The target is pyroglutamyl-peptidase I from Streptophyta.

Target sequence: MGSEGPSGVTIHVTGFKKFHGVAENPTEAIVSDLKAFVEEKGLPAGVTLGSCTVLDAAGDGALPVLHKVLESGISNVTETNKVVWLHLGVNSGSTRFAIEWQAVNEATFRYADELGWQPQKLPIVSEDGEISMIRKTSCSALVILEKLKAKSFNVILSTDAGRFVCNYVYYHSLRFAEQKGHKSLFVHVPLFSKIDKETQMRFVHSLLEAIASTC

Starting minibinder: DEGMTMAERAARQEVLLHRIIYLQKNGGSEAAFDRILAEYLSLRRANDDESGDITPAEAAGQNDNKF

Folding the sequences together gives this model.
Amino acid sequence: MGSEGPSGVTIHVTGFKKFHGVAENPTEAIVSDLKAFVEEKGLPAGVTLGSCTVLDAAGDGALPVLHKVLESGISNVTETNKVVWLHLGVNSGSTRFAIEWQAVNEATFRYADELGWQPQKLPIVSEDGEISMIRKTSCSALVILEKLKAKSFNVILSTDAGRFVCNYVYYHSLRFAEQKGHKSLFVHVPLFSKIDKETQMRFVHSLLEAIASTC
Amino acid sequence: DEGMTMAERAARQEVLLHRIIYLQKNGGSEAAFDRILAEYLSLRRANDDESGDITPAEAAGQNDNKF
């Protein structure tokens, strides 16, 4: 049991700016406050907190920004220092946190994103294959789920991150992570009216710890 | 198969979760993994339906606000 294990994982975190018609996106508030929260509460065991970035709620038009964010994490890779990308998004129809098992290679937006893009049955990465193609997280999602349930958080495993901006970002992030030897995980959170911000901040702190412990 | 109580389904879910974790650590076949995961999710959904934990939007597969 080596002394280097607790500090071997750098976790970068992203959230999304609010989408029109939603008064607030909890993930923007969570990600904006995360570094201060961790500084006050203490770094989770085994975690180095990397970048904390709030993305536009957009697909193709924001893809260059997403790529720049993901590429910023390359310089810290070592044999003993793993990189995980944690993406947070809101599911305003949910009362539970959801760990997303996979993303699907389909963009079908029910309405235009914040930059005016509204694809229909479009492969996210055409060279990956058909729109039914999936990419699964290489994170130990089920162990992470078990650890969070043991702490009495209301969390489930999901296999359907949708076909909108969250799934779009997740698919690209999973592909990038595979190519670079990183890992990627997406977690949907409910509105603060369903689970308050203090509880969601504690959840994310525990989630960071669970991710690091399974690497 | 469909005669299980919520408590029995929850207990089975825990067994399946540990089995999947074991396969993941020890390189089990993808087919075995996928089958066990599908059963785990089916039991979770059955308990969610019985307890009312799934919102109408989740049940309908309509989620206008996944961002």
């Amino acid at each position: 049991m080596g002394s280097e294990g607790p500090s071997g994982v750098t976790i970068h975190v992203t959230g999304f700016k609010k989408f029109h018609g939603v008064a607030e996106n909890p993930t923007e508030a969570i990600v904006s406050d995360l570094k201060a929260f961790v500084e006050e509460k203490g770094l989770p065991a085994g975690v180095t907190l990397g970048s904390c970035t709030v993305l536009d709620a957009a697909g193709d038009g924001a893809l260059p920004v997403l790529h720049k964010v993901l590429e910023s994490g390359i310089s810290n890779v070592t044999e003993t220092n793993k990189v995980v990308w944690l993406h947070l998004g809101v599911n305003s129809g949910s009362t539970r946190f959801a760990i997303e098992w996979q993303a699907v290679n389909e963009a079908t937006f029910r309405y235009a994103d914040e930059l005016g893009w509204q694809p229909q049955k479009l492969p996210i990465v055409s060279e990956d294959g058909e729109i039914s193609m999936i990419r699964k997280t290489s994170c130990s999602a089920l162990v992470i789920l078990e650890k969070l349930k043991a702490k009495s958080f209301n969390v489930i495993l999901s296999t359907d991150a949708g076909r909108f901006v969250c799934n779009y970002v997740y698919y690209h992030s999973l592909r990038f992570a595979e190519q670079k030897g990183h890992k990627s995980l997406f977690v949907h959170v409910p509105l603060f009216s369903k689970i308050d911000k203090e509880t969601q901040m504690r959840f994310v702190h525990s989630l960071l710890e669970a991710i690091a412990s399974t690497c | 198969d469909e005669g299980m109580t919520m408590a029995e389904r929850a207990a089975r879910q825990e067994v399946l979760l540990h089995r999947i974790i074991y396969l993941q650590k020890n390189g089990g076949s993808e087919a075995a993994f996928d089958r066990i995961l599908a059963e785990y999710l089916s039991l979770r959904r059955a308990n969610d339906d019985e307890s009312g934990d799934i919102t109408p939007a989740e049940a309908a597969g309509q989620n206008d606000n996944k961002f």

All structures and binding effects here are computed predictions, not experimental measurements.

A quick pass on the first step, A57T: it seems to hurt predicted binding. The binder's A57, in helix 3, only grazes target G93, and with threonine there the complex cannot be placed reliably. Perhaps a branched side chain is awkward so near the target's backbone. The starting design remains the current lead.

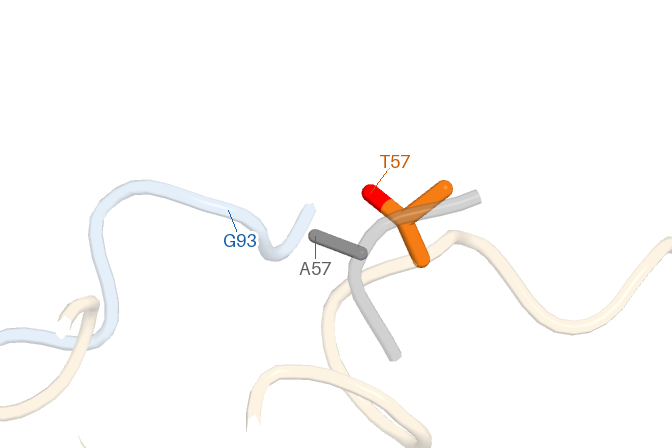
A57T beside target G93, with the old side chain in gray, the new one in orange and the target in blue. Here and below, any dashes link polar atoms that lie close in one sampled model; the discussion ignores those that don't recur across predictions.

So here's the deal with the D53E variant: it is predicted to bind better. The aspartate, in a binder loop, only brushes target T95 and R96. Glutamate hydrogen-bonds to T95 and lies against R96, forming a salt bridge, so the extra methylene probably supplies the missing reach. Elsewhere, binder A57 gains contact with target D160, while binder L41 leaves target L157 and hydrogen bonds to target G93 and S94 lapse. D53E is carried forward.

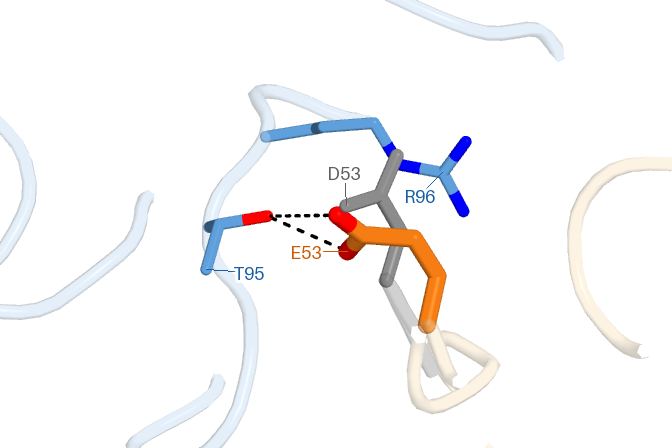
D53E with target T95 and R96, the old binder superposed on the new pose.

Here is the call for Q24D/R44Y: predicted binding is sharply down. In the current lead, Q24 in helix 1 hardly meets target L142, while R44 in helix 2 hydrogen-bonds to the backbone of target L157, despite the like charge of target R96 nearby. The variant has no dependable pose. I suspect the loss of arginine, but this step cannot separate the two edits.

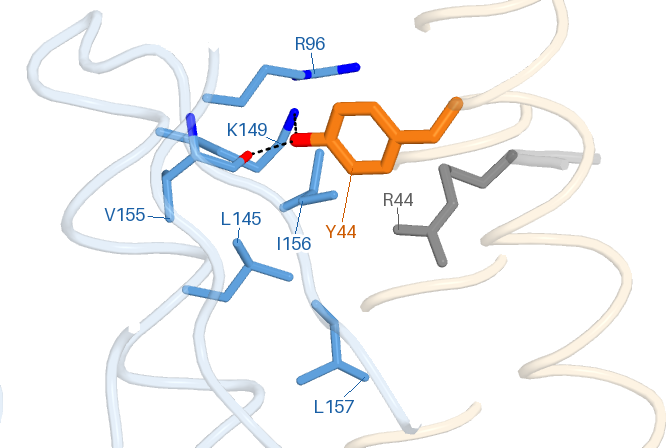
R44Y amid target residues including R96, I156 and L157.

A quick look at L17I/Y40H: it seems to hurt modelled binding badly. Binder L17, in helix 1, rests against L142, L145 and E146 on a target helix, and binder Y40, in helix 2, skims L145. Isoleucine moves the branch toward the backbone, and histidine is smaller and more polar than tyrosine. Either could disturb this largely hydrophobic patch, but there is no trustworthy pose to inspect.

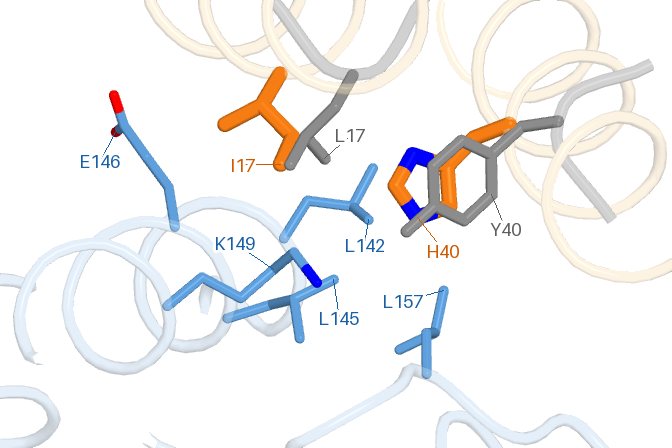
L17I/Y40H with target residues including L142, L145 and E146.

With the L17Y/L37F variant, the story is that it is expected to bind far worse. Both binder leucines become aromatics, one facing that same target helix and the other, in helix 2, lying on target W101. The rings may be too bulky for these sites, though no convincing complex emerges and neither edit can be blamed alone.

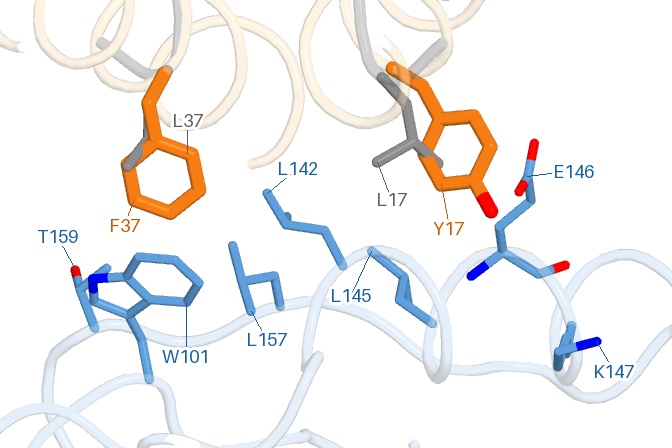
L17Y/L37F superposed on the earlier pose, near target W101, L142, L145 and E146.

The call for F33V: computed binding is down. From helix 2 of the binder, F33 spans target W101 and L142, whereas valine reaches only W101. The binder's tail gains contacts with target S92 and V22, but binder I21 loses target E146 and binder A57 loses target D160. Thinner coverage of L142 may contribute in this background, and the edit is set aside.

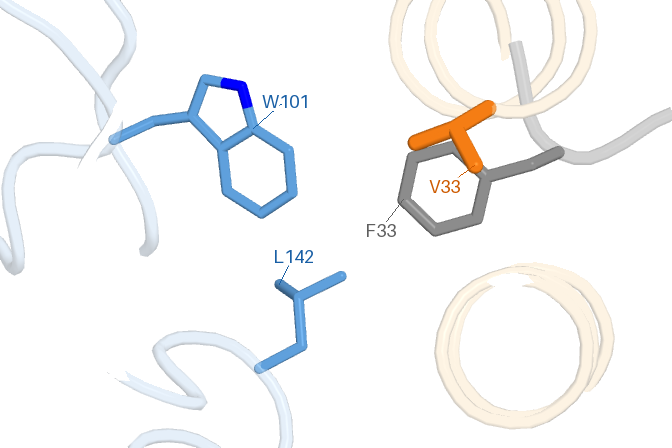
F33V beside target W101 and L142.

A quick pass on D48M: it seems to cost a great deal of predicted binding. Binder D48, in helix 2, forms a salt bridge with target R96, which neutral methionine cannot do, and the variant finds no reliable placement. The acid may also ease the repulsion between target R96 and binder R44.

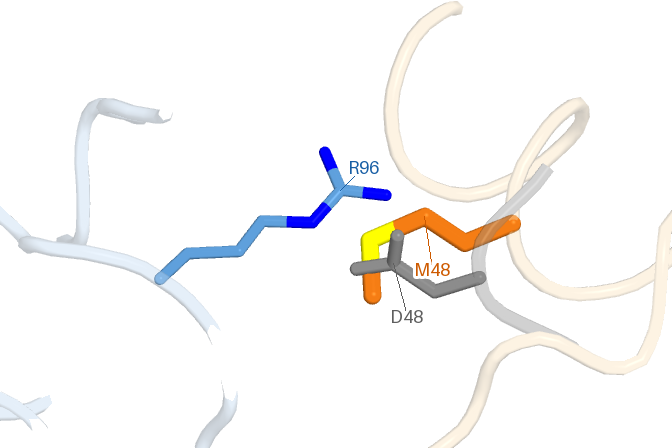
D48M beside target R96.

Here's the deal with P56N: the variant is predicted to bind much worse. Binder P56, in helix 3, sits against I156 and S158 on a target strand. Proline offers a compact nonpolar surface and a constrained backbone, and asparagine gives up both. Either loss could explain why the complex becomes uncertain.

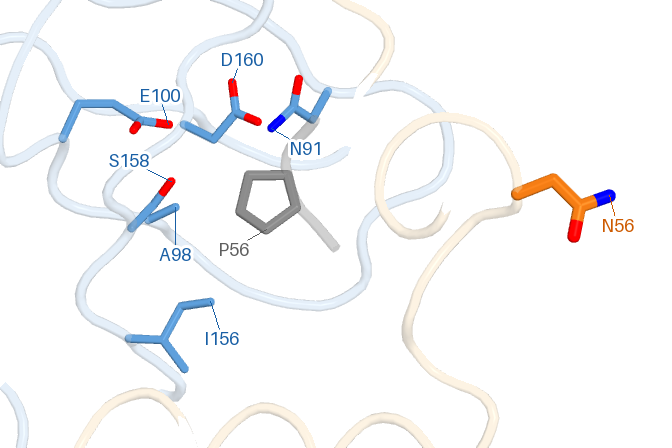
P56N superposed on the earlier pose, near target residues including I156 and S158.

For R44K, the call is that modelled binding is steeply down. Lysine keeps the charge, yet the binder no longer has a credible pose. Positive charge alone thus appears insufficient, and the hydrogen bond to the backbone of target L157 probably depends on arginine's reach and flat guanidinium group. That would also fit the result for Q24D/R44Y.

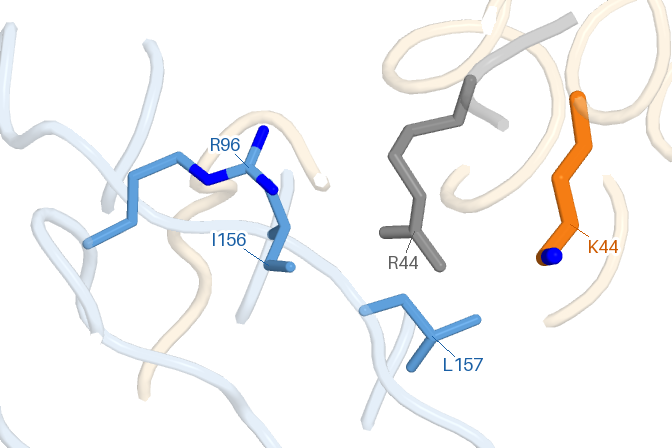
R44K superposed on the earlier pose, with target R96, I156 and L157.

A quick read of D64Y: it seems neutral for predicted binding. D64, in the binder's tail, leans on target Y111, whereas tyrosine only brushes target S92. Giving up the Y111 contact apparently costs little, but nothing is gained either, so the current lead still carries D53E alone.

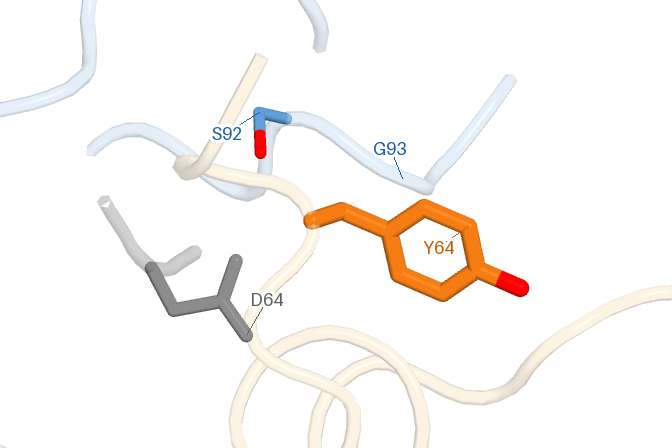
D64Y with target S92 and G93, the old binder superposed on the new pose.

As for the L17F/Q62R variant, it is expected to bind far worse. Phenylalanine replaces the leucine lying on target L142, L145 and E146, while arginine replaces a loop glutamine that just reaches target R110. No reliable complex results. Crowding and charge repulsion are both plausible. Each variant altering binder L17 has fared badly, but each has also carried a second edit.

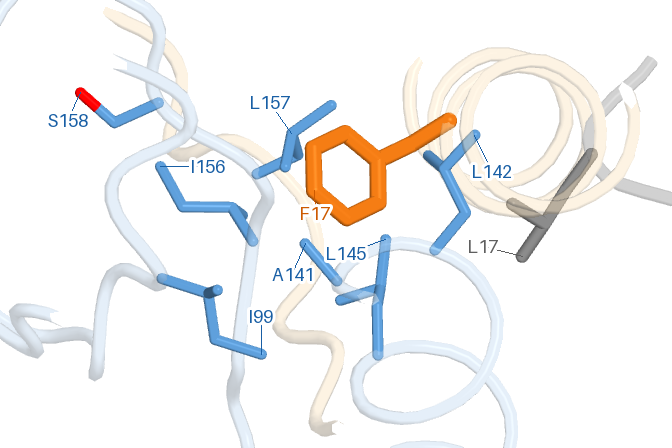
L17F superposed on the earlier pose, near target residues including L142 and L145.

Here is the call for I20M: predicted binding is up by a wide margin. Both side chains reach from binder helix 1 to target L142, and the longer, more flexible methionine may fit it more comfortably. In the tail, binder N65 gains backbone hydrogen bonds to target S92 and contact with target G93, while binder A57 leaves target D160. The local contacts alone do not explain so large a gain. I20M joins D53E in the current lead.

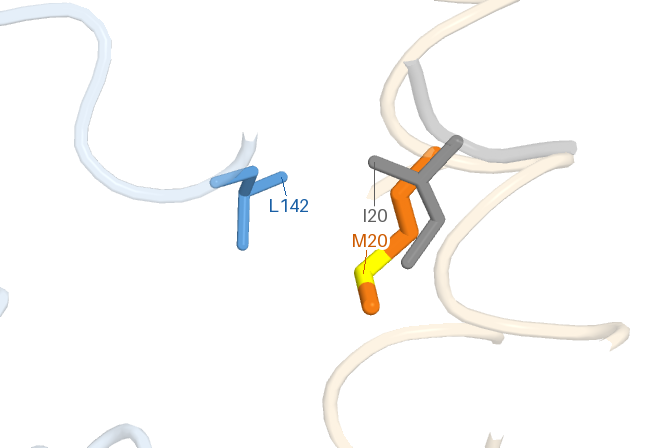
I20M beside target L142.

A quick pass on K25R: it seems to leave computed binding about where it was. The binder's lysine, in helix 1, has no consistent partner, and arginine merely grazes target V143, while binder L37 loses contact with target W101. This looks like a peripheral position, and the edit is not kept.

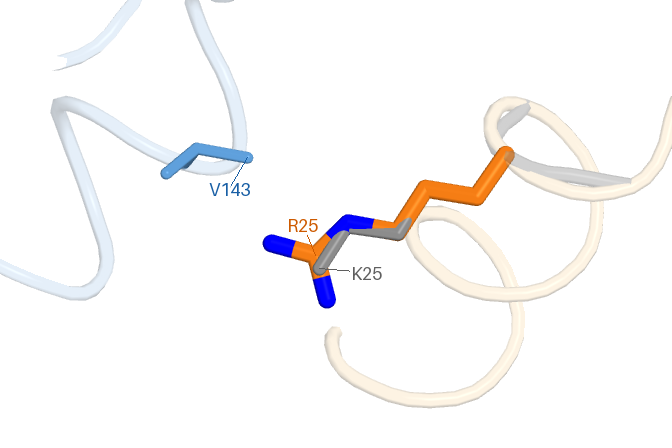
K25R beside target V143.

So here's the deal with F33V, now in the presence of M20: the variant is predicted to bind about the same. Valine again keeps target W101 and gives up L142, but this time binder D34 gains a salt bridge with target K136. That bridge, or methionine's own coverage of L142, may offset the earlier penalty. The current lead is unchanged.

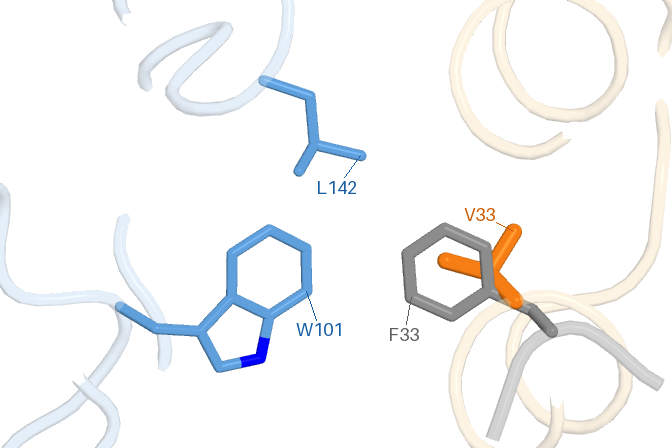
F33V with target W101 and L142.

The call for F33V/D49L: modelled binding is up. Binder V33 rests on target W101, and the bridge from binder D34 to target K136 appears again. Position 49, in binder helix 2, makes no lasting target contact as either residue. Since F33V alone is neutral on this background, the comparison points to D49L, at least alongside valine. The contacts do not say why, though leucine may steady the helix or relieve repulsion with neighboring D48. Both edits are carried forward.

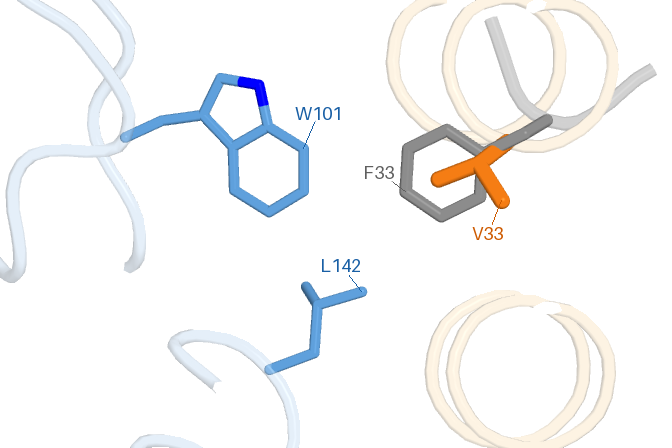
The F33V edit of F33V/D49L, with target W101 and L142.

A quick look at N65Y: it seems neutral for predicted binding. Tyrosine in the binder's tail keeps the hydrogen bonds to target S92 and the packing against S92 and G93. Those bonds use the binder's backbone, which probably explains the tolerance. Binder D64 loses its contacts with target R110 and Y111, and the edit is not kept.

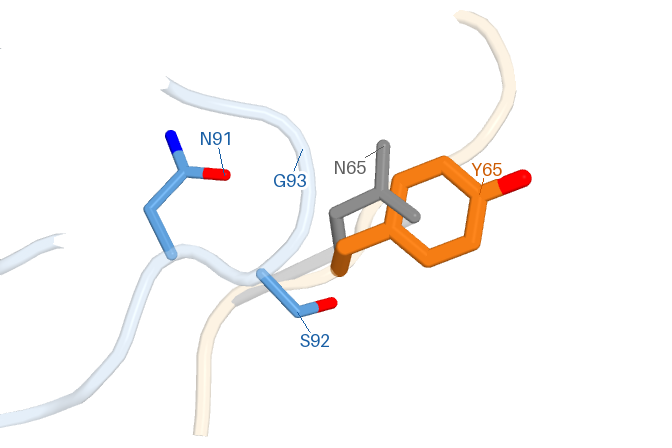
N65Y with target N91, S92 and G93.

The best design overall is I20M/F33V/D49L/D53E, which has a confidently modelled interface and is predicted to bind far better than the start.

Final sequence: DEGMTMAERAARQEVLLHRMIYLQKNGGSEAAVDRILAEYLSLRRANDLESGEITPAEAAGQNDNKF

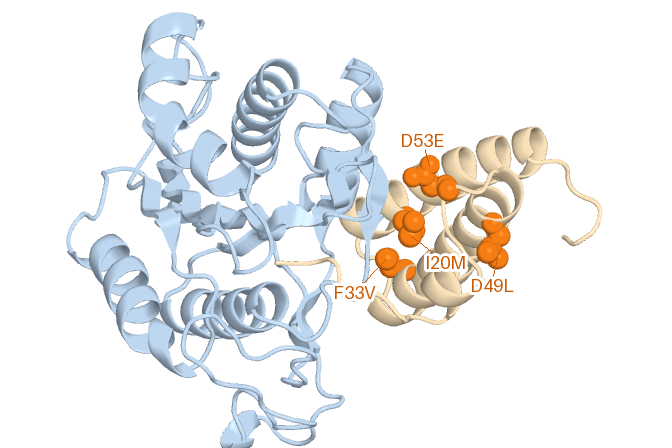
The whole final complex, with the target in pale blue, the binder in pale orange and side chains that differ from the start as orange spheres.

The predictions favor a binder that covers the target's L142, V143, L145 and W101 with well-fitted hydrophobic side chains. That means methionine at binder position 20, supported by L17, I21 and L37. The two leucines are best left alone, although the evidence comes only from paired edits. Valine serves at 33 once M20 is present, and leucine is favored alongside it at 49, off the interface.

Around target R96, the predictions favor acids, with aspartate at binder position 48 and the longer glutamate at 53. They also favor arginine at 44 to reach the backbone of target L157, proline at 56 and a small alanine at 57. Binder E30 and D34 pair with target K136, and binder F67 nestles among target F19, V22, V90 and F164, though no edit tests these positions. Binder positions 25, 64 and 65 tolerate the replacements tried without benefit. The edits to avoid are those that remove the acid at 48, replace R44 even with lysine, or put asparagine at 56 or threonine at 57.